Biochemist: The target is a BYS1 domain protein from Pleosporineae, and the binder is an 80-residue minibinder. What are the two starting chains, and how do they sit together?
Target sequence: MRFSAVVTTLTITAATTHAATNTIHNNCAYDIWYTSVGSKNPAPPEKLSAGQYAEEEQYFDTTGTAIKITKSETGLYTSKPVLHFAYSYNKGKQIYYGLSSHAGFDFWGEKLTLGPIEGESGTVITWDGKPGVDYTAAYLGGELDLILVLCAKK
Starting binder sequence: QLGAAYENLLRQAIAVIENPDLDDDEVERAVEALLQIFYAMYIRDIPDPERRREAERRLEAIREFLRRQIRERRRRRRRQ

Structure prediction before any mutation:
């Protein structure tokens, strides 16, 4: 069973078993749908309501991994724009991450940020109202929790 | 669009290979990671099979070029 966690309060947990995570914060006024895609068949897209958060563990895939985001439940299957939160995870060693958009772009006028969670250090990729330049950020210091903020505050 | 992405990949990969603060294993892992994320970002979802195959061929040519650069880096570091 997969949990799409709504997280509004930090819970103190034992640090010995934490895997690095990817978080999506839907700070938009509308719903989005997401699914993680690698070399295996992905789960059906899940809805992330306006204002909510979703978390999932980072995982390794030999073809890289992308969390695909659309503005409709069927967008992946109906040629709508798809935002990719792509990453290449190597447990205990490094993570590379980037944004790309396929079949157009759905977040015109919105700010998008992808980078470390608050309190961690690393490169923040910012797309400000339009698709940004192609760029892949790197963290080579081991594990890094990442957050994508959709419709980030200006 | 795809052309600019390939140029950016090459620029980033060469910067990794030329970074003296990385050891040879770190360089190899980083270059492979850049190639993997590029495939996930730009190539996997190309709908036209002919265009996807062409993009894959170009990525493989870049991989071969980068492997040569890594081998040359290893040779230089052994001499020092």
């Amino acid at each position: 069973m997969r949990f799409s966690a709504v997280v509004t309060t930090l819970t103190i947990t034992a640090a010995t078993t934490h895997a690095a995570t990817n978080t999506i914060h839907n700070n938009c006024a509308y719903d989005i749908w997401y699914t993680s895609v690698g070399s295996k068949n992905p789960a059906p897209p899940e809805k992330l309501s306006a204002g909510q958060y979703a978390e999932e563990e980072q995982y390794f895939d030999t073809t890289g991994t992308a969390i695909k985001i659309t503005k409709s439940e069927t967008g992946l299957y109906t040629s709508k724009p798809v935002l990719h939160f792509a990453y290449s995870y190597n447990k205990g060693k490094q993570i590379y991450y980037g944004l790309s958009s396929h079949a157009g772009f759905d977040f015109w006028g919105e700010k998008l940020t992808l980078g470390p969670i608050e309190g961690e250090s690393g490169t923040v990729i910012t797309w400000d109202g339009k698709p940004g330049v192609d760029y892949t950020a790197a963290y080579l210091g081991g594990e890094l929790d990442l957050i994508l903020v959709l419709c980030a505050k200006k | 669009q795809l052309g600019a992405a390939y140029e950016n990949l090459l620029r980033q990969a060469i910067a990794v290979i030329e970074n003296p603060d990385l050891d040879d294993d770190e360089v190899e892992r980083a270059v492979e990671a850049l190639l993997q994320i590029f495939y996930a970002m730009y190539i996997r979802d190309i709908p036209d099979p002919e265009r996807r195959r062409e993009a894959e061929r170009r990525l493989e040519a870049i991989r071969e070029f980068l492997r040569r650069q890594i081998r040359e880096r290893r040779r230089r570091r052994r001499r020092q």

Structural biologist: Everything here about structure and binding is computed; none of it has been measured. In the starting model, the binder's second helix lies across the target's strands. Its Ala30, Ala33, Leu34 and Ile37 pack on the target's Tyr96. In the loop after it, Arg44 reaches the target's Gly38, Thr63 and Gly64, and Asp45 pairs with Lys68. From the first helix, Gln12 bonds to the backbone of the target's Thr136.

Biochemist: Position 41, in helix 2, packs on the target's Ala86, Gly98 and Ser100, and its backbone bonds to Ser100. Would methionine 41 to histidine hurt how this binder sticks to the target?

Structural biologist: No, it should help, and by a wide margin in the predictions, so this variant becomes the incumbent. His41 packs on the target's His84, Ala86, Leu99 and Ser100. Its side chain hydrogen-bonds to Ser100 and its backbone to His102. The likely gain is a polar ring that can bond where methionine could not.

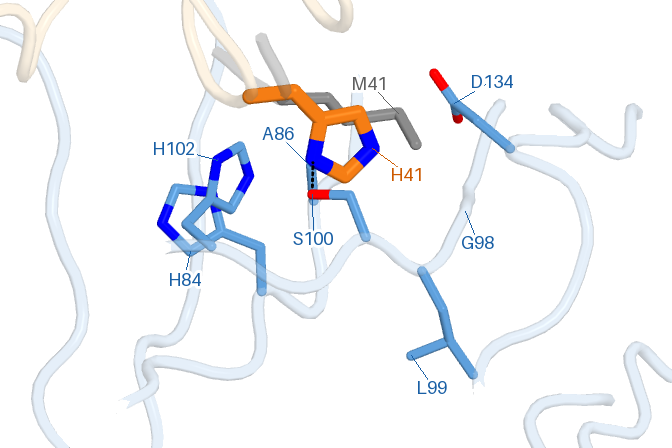
Close-up of methionine 41 to histidine, with the old side chain in gray, the new one in orange and the target's His84, Ala86, Gly98, Leu99, Ser100, His102 and Asp134 in blue. Dashes in these pictures mark polar contacts in a single prediction; the text follows the consensus of the predictions, so the two can differ.

Biochemist: Gln69, in helix 3, has no steady contact with the target. Is glutamine 69 to glutamate likely to be harmful to binding?

Structural biologist: No, likely neutral, so the incumbent stays. Glu69 has no steady target contact either, which probably explains why the added charge hardly matters.

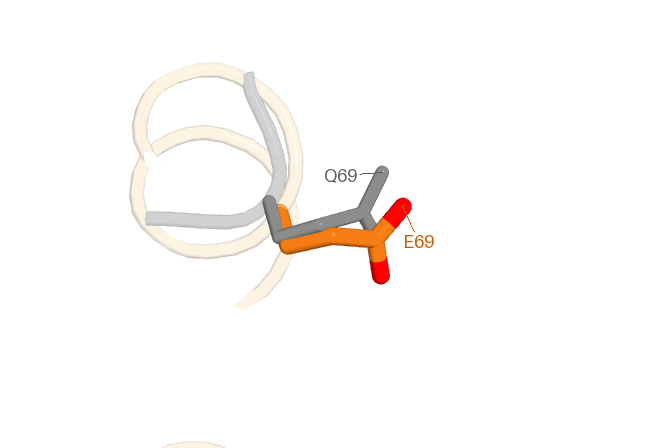
Close-up of glutamine 69 to glutamate, with no target residue close enough to be drawn.

Biochemist: Next is a pair in helix 2. Arg29 packs on the target's Lys93 and Gln94, with its like charge close to Lys93, and its backbone bonds to Gln94. Ala40 packs on Gly64. Would arginine 29 to glutamate with alanine 40 to proline make the binder better?

Structural biologist: Probably not; it looks far worse, and the incumbent stays. The model no longer settles on a trustworthy placement, so there are no new contacts to read. Proline tends to break helices, which makes it the natural suspect, but the two edits were not separated.

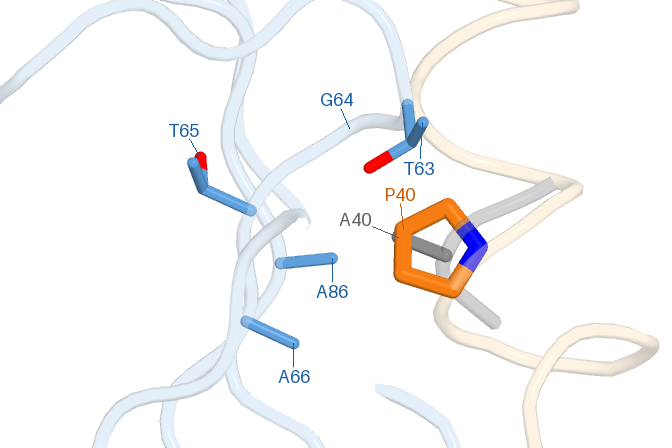
Close-up of alanine 40 to proline, with the target's Thr63, Gly64, Thr65, Ala66 and Ala86.

Biochemist: Gln36, in helix 2, has a side chain that bonds to the backbone of the target's Thr62 and to Ser88, and it packs on Thr62 and Thr63. Would glutamine 36 to asparagine hurt how this binder sticks to the target?

Structural biologist: Yes, it's predicted to hurt, and the incumbent stays. Asn36 keeps only its packing on Thr63. Its side chain is shorter by one carbon and probably can't reach the old partners.

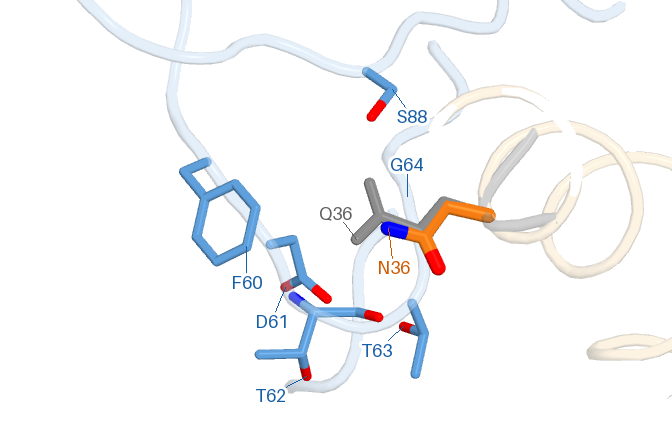
Close-up of glutamine 36 to asparagine, with the target's Phe60, Asp61, Thr62, Thr63, Gly64 and Ser88.

Biochemist: Tyr42, at the end of helix 2, packs on the target's His102 and Asp134 and hydrogen-bonds to Asp134. Arg44's side chain bonds to the backbone of Val37, Gly38, Thr63 and Gly64 and to the side chain of Thr63, and it packs on Gly38 and Thr63. Is tyrosine 42 to tryptophan with arginine 44 to lysine likely to be harmful to binding?

Structural biologist: No, likely neutral for the pair, and the incumbent stays. Trp42 keeps only the packing on His102. Lys44 keeps everything except the bond to Val37, presumably because it is also long and positively charged. The pair can't show whether one edit offsets the other.

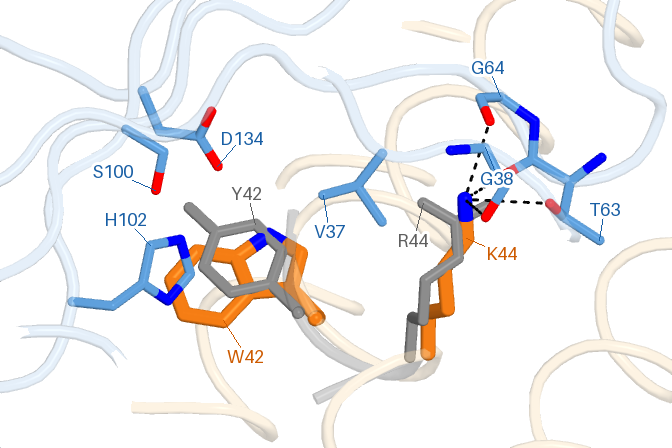
Close-up of arginine 44 to lysine and tyrosine 42 to tryptophan, with the target's Val37, Gly38, Thr63, Gly64, Ser100, His102 and Asp134.

Biochemist: His41 now packs on the target's His84, Ala86, Leu99 and Ser100, with a side-chain bond to Ser100 and a backbone bond to His102. Arg71, in helix 3, touches nothing steadily. Would histidine 41 to methionine with arginine 71 to glutamate make the binder better?

Structural biologist: Probably not; it looks worse, and the incumbent stays. Met41 returns to Ala86, Gly98 and Ser100, with only a backbone bond to Ser100. Glu71 still has no steady contact. Two edits came together, but the result agrees with the first variant, where position 41 changed alone and histidine came out ahead.

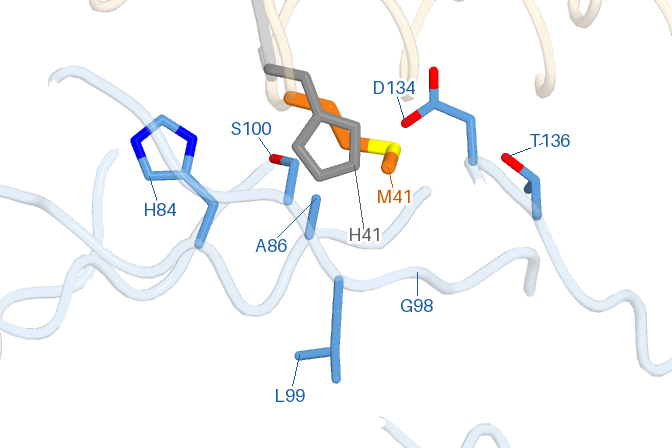
Close-up of histidine 41 to methionine, with the target's His84, Ala86, Gly98, Leu99, Ser100, Asp134 and Thr136.

Biochemist: Tyr39, in helix 2, packs on the target's Thr63. Would tyrosine 39 to glutamine hurt how this binder sticks to the target?

Structural biologist: Yes, it's predicted to hurt, and the incumbent stays. Gln39 still packs on Thr63, so the contacts alone don't explain the drop. Losing the broad aromatic ring may be part of it.

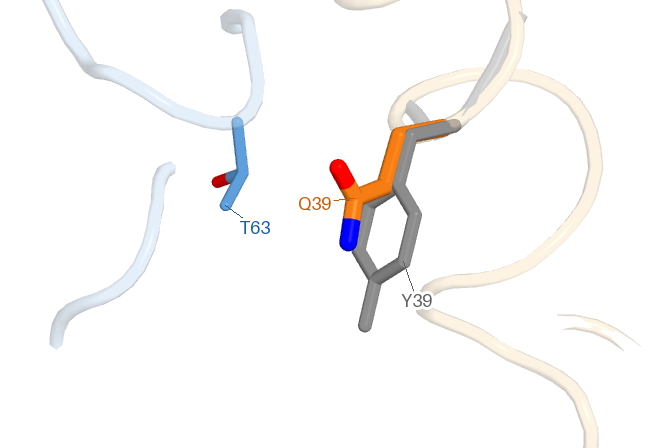
Close-up of tyrosine 39 to glutamine, with the target's Thr63.

Biochemist: Back to Arg44 in the loop, with its bonds to the backbone of the target's Val37, Gly38, Thr63 and Gly64 and to Thr63's side chain. Is arginine 44 to isoleucine likely to be harmful to binding?

Structural biologist: Yes, likely very harmful, and the incumbent stays. Ile44 packs on Val37 and Gly38 but makes none of those hydrogen bonds. Elsewhere, Gln12 loses its bond to Thr136's backbone. A greasy side chain can't satisfy the polar backbone here, which is the likely reason.

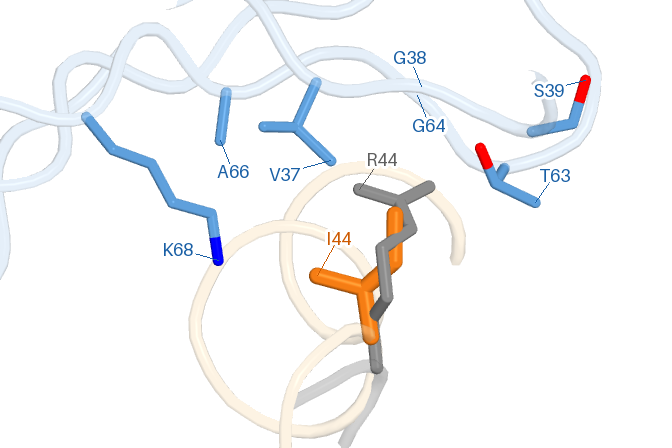
Close-up of arginine 44 to isoleucine, with the target's Val37, Gly38, Ser39, Thr63, Gly64, Ala66 and Lys68.

Biochemist: Its neighbour Asp45 forms a salt bridge with the target's Lys68. Would aspartate 45 to proline make the binder better?

Structural biologist: Probably not; it looks far worse, and the incumbent stays. Pro45 packs on the target's His84 and His102, but the link to Lys68 is gone. Proline has no polar side chain to replace it, which probably accounts for much of the loss.

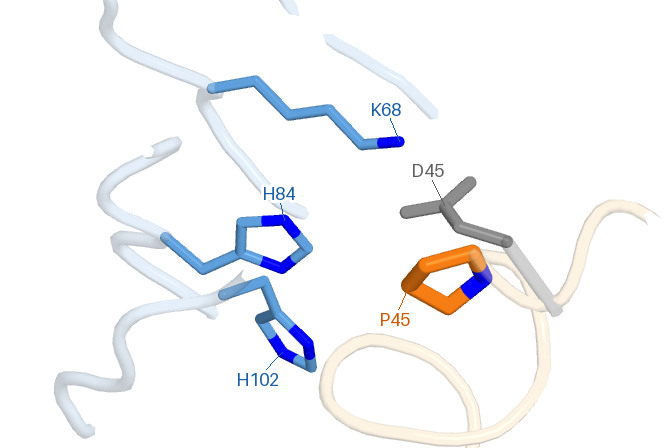
Close-up of aspartate 45 to proline, with the target's Lys68, His84 and His102.

Biochemist: Ile37, in the middle of helix 2, packs on the target's Tyr87, Ser88 and Tyr96. Would isoleucine 37 to valine hurt how this binder sticks to the target?

Structural biologist: No, it should help, according to the model, and this variant becomes the incumbent. Val37 keeps all three contacts and adds packing on Thr136. The slightly smaller side chain may simply fit better, though so small a change in contacts doesn't prove it.

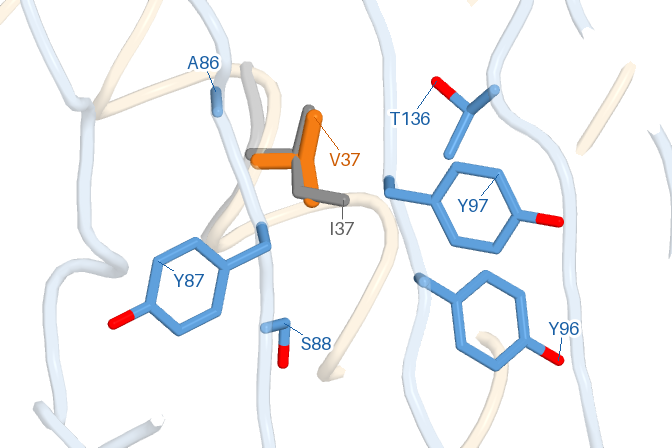
Close-up of isoleucine 37 to valine, with the target's Ala86, Tyr87, Ser88, Tyr96, Tyr97 and Thr136.

Biochemist: Tyr42 still packs on the target's His102 and Asp134 and bonds to Asp134. Is tyrosine 42 to valine likely to be harmful to binding?

Structural biologist: Yes, likely very harmful, and the incumbent stays. Val42 packs only on His102, and nearby His41 loses its side-chain bond to Ser100. Tryptophan, tested alongside lysine 44, also lost the bond to Asp134 yet held level, so the missing aromatic bulk is the likelier cause.

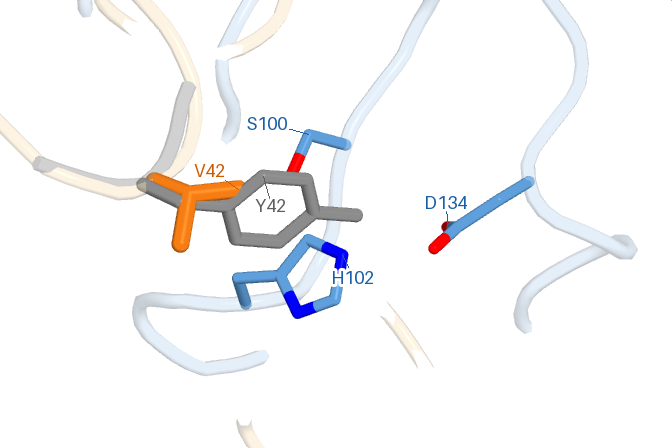
Close-up of tyrosine 42 to valine, with the target's Ser100, His102 and Asp134.

Biochemist: Val27, near the start of helix 2, has no steady target contact. Would valine 27 to lysine make the binder better?

Structural biologist: Probably, yes; it is predicted to bind better and becomes the incumbent. Lys27 has no steady target contact either. Elsewhere Gln36 gains packing on Ser88, while His41 loses a backbone bond to His84. Those small shifts don't explain the gain.

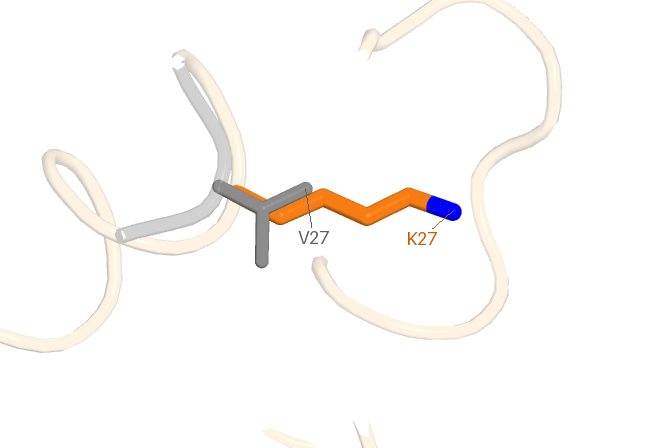
Close-up of valine 27 to lysine, with no target residue close enough to be drawn.

Biochemist: Leu22, in the loop before helix 2, only grazes the target's Leu140. Would leucine 22 to tryptophan hurt how this binder sticks to the target?

Structural biologist: No, likely no real effect, and the incumbent stays. Trp22 does pack on Leu140, but that extra greasy contact seems to add little to the predicted binding.

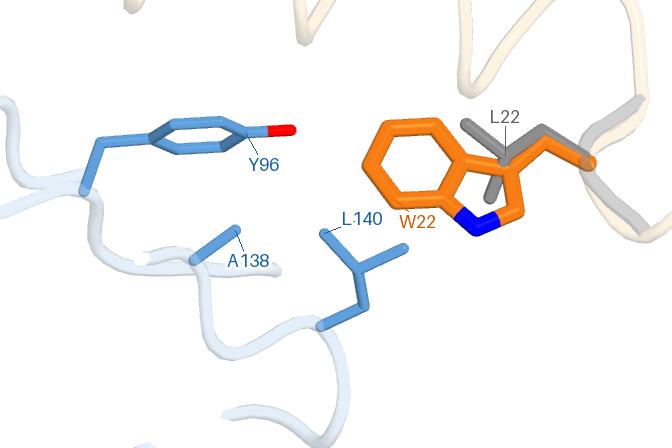
Close-up of leucine 22 to tryptophan, with the target's Tyr96, Ala138 and Leu140.

Biochemist: Gln12, in helix 1, has a side chain that bonds to the backbone of the target's Asp134 and Thr136. Leu35, in helix 2, has no steady target contact. Is glutamine 12 to glutamate with leucine 35 to alanine likely to be harmful to binding?

Structural biologist: No, likely beneficial, and this variant becomes the incumbent. Glu12 packs on Tyr135 and Thr136 and bonds to both the backbone and side chain of Thr136. The binder's Asn8 now packs on and bonds to Asp134. Ala35 still touches nothing steadily. The new contacts gather around position 12, but the gain belongs to the pair, since neither edit was tested alone.

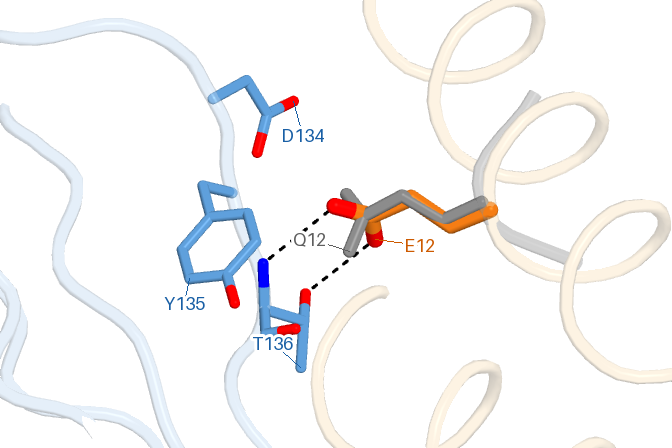
Close-up of glutamine 12 to glutamate, with the target's Asp134, Tyr135 and Thr136.

Biochemist: Ala30, in helix 2, packs on the target's Tyr96. Would alanine 30 to isoleucine make the binder better?

Structural biologist: Probably not; it looks far worse, and the incumbent stays. Ile30 packs on both Tyr96 and Leu140, yet Asn8 loses its bond to Asp134, Arg29 its packing on Gln94, and Gln36 its packing on Gly64. The bulkier side chain probably crowds a tight spot and disturbs the rest.

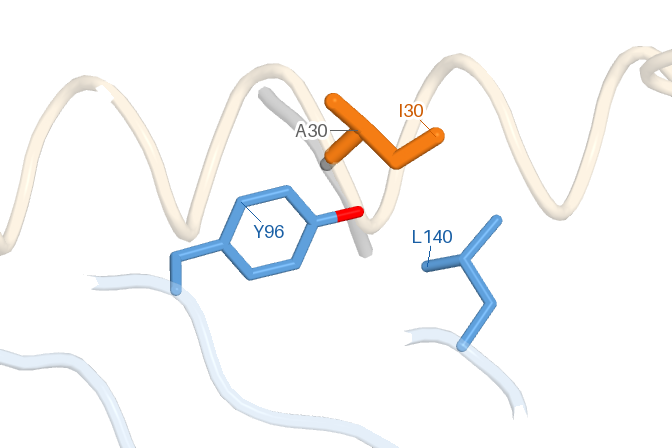
Close-up of alanine 30 to isoleucine, with the target's Tyr96 and Leu140.

Biochemist: Ala33 also packs on the target's Tyr96. Gln36 packs on Thr62, Thr63, Gly64 and Ser88 and bonds to Ser88. Would alanine 33 to glycine with glutamine 36 to tryptophan hurt how this binder sticks to the target?

Structural biologist: Yes, it's predicted to hurt badly, and the incumbent stays. Gly33 is left with only glancing contact, and Trp36 packs on Phe60 and Thr62 without the bond to Ser88. Asn8 also loses its hold on Asp134. Glycine loosens helices and tryptophan is bulky and can't mimic glutamine's amide, so either edit could be to blame.

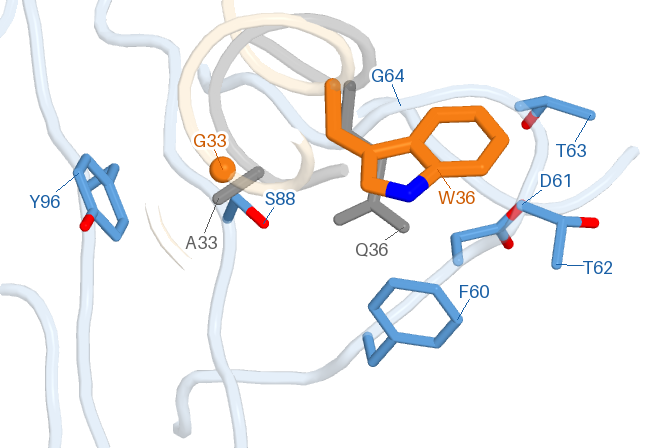
Close-up of glutamine 36 to tryptophan and alanine 33 to glycine, with the target's Phe60, Asp61, Thr62, Thr63, Gly64, Ser88 and Tyr96.

Biochemist: Asp45 still holds its salt bridge with the target's Lys68. Is aspartate 45 to asparagine likely to be harmful to binding?

Structural biologist: No, likely neutral, and the incumbent stays. Asn45 hydrogen-bonds to Lys68 and His84, which may make up for the lost charge. Proline could offer no such bond.

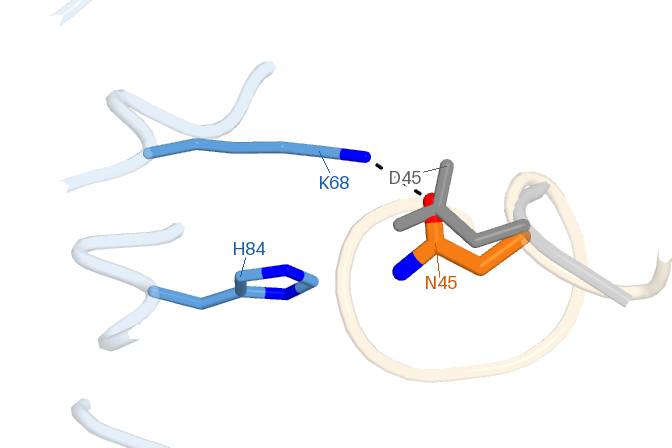
Close-up of aspartate 45 to asparagine, with the target's Lys68 and His84.

Biochemist: Leu34, in helix 2, packs on the target's Tyr96 and Thr136. Would leucine 34 to tyrosine make the binder better?

Structural biologist: Probably not; it looks unchanged, and the incumbent stays. Tyr34 packs on the same two residues, while Glu12 loses its packing on Thr136 and its bond to that side chain. Similar packing from a large side chain probably keeps the prediction level.

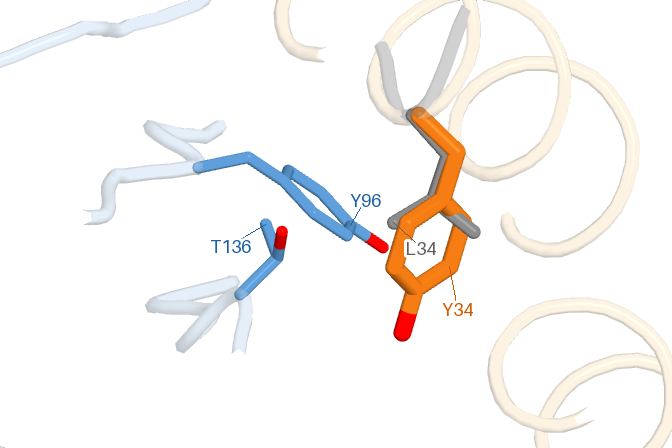
Close-up of leucine 34 to tyrosine, with the target's Tyr96 and Thr136.

Biochemist: His41 now packs on the target's Ala86, Leu99 and Ser100, with a side-chain bond to Ser100 and backbone bonds to His84 and His102. Would histidine 41 to tyrosine hurt how this binder sticks to the target?

Structural biologist: Yes, it's predicted to hurt badly, and the incumbent stays. Tyr41 packs on more residues, from His84 to Ser100, and its side chain bonds to the backbone of Gly98 and Leu99. But Asn8 loses Asp134, and Glu12 loses its bond to Thr136's side chain. The larger ring probably costs more across the interface than it gains locally.

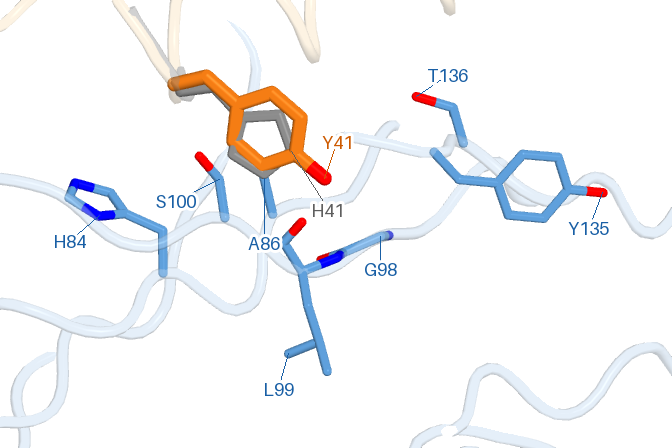
Close-up of histidine 41 to tyrosine, with the target's His84, Ala86, Gly98, Leu99, Ser100, Tyr135 and Thr136.

Biochemist: So which design stands as the overall best?

Structural biologist: The one carrying glutamate 12, lysine 27, alanine 35, valine 37 and histidine 41. It is predicted to bind far better than the start.
Final binder sequence: QLGAAYENLLREAIAVIENPDLDDDEKERAVEALAQVFYAHYIRDIPDPERRREAERRLEAIREFLRRQIRERRRRRRRQ

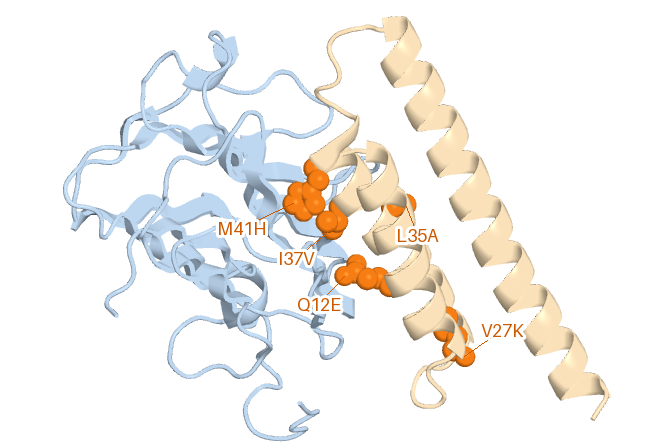
The whole final complex, with the target in pale blue, the binder in pale orange and the side chains that differ from the start as orange spheres.

Biochemist: What does this target want from a binder?

Structural biologist: The predictions favor a closely fitted helix over the strands, with polar anchors around it. Against Tyr96, position 30 should stay small, as alanine. Position 33 also sits there as alanine, though glycine was tried only alongside another edit. Position 34 accepts leucine or tyrosine, and 37 prefers valine to isoleucine.

Position 41 favors histidine, which bonds to Ser100; methionine and tyrosine both look worse. Position 36 wants glutamine's length and amide, since asparagine falls short; tryptophan also fared badly, but in a pair. Keep tyrosine at 39, and an aromatic at 42 rather than valine.

In the loop, position 44 needs a long, positively charged side chain for the backbone around Gly38 and Thr63. Arginine is the safe choice; lysine held up in a pair. Position 45 needs a polar partner for Lys68, either aspartate or asparagine, and not proline. At the edge, glutamate 12 looks promising near Thr136, though it arrived together with alanine 35.

Above all, avoid judging an edit by its local contacts alone. Isoleucine 30 and tyrosine 41 both gain contacts where they sit, and both are predicted to weaken the whole.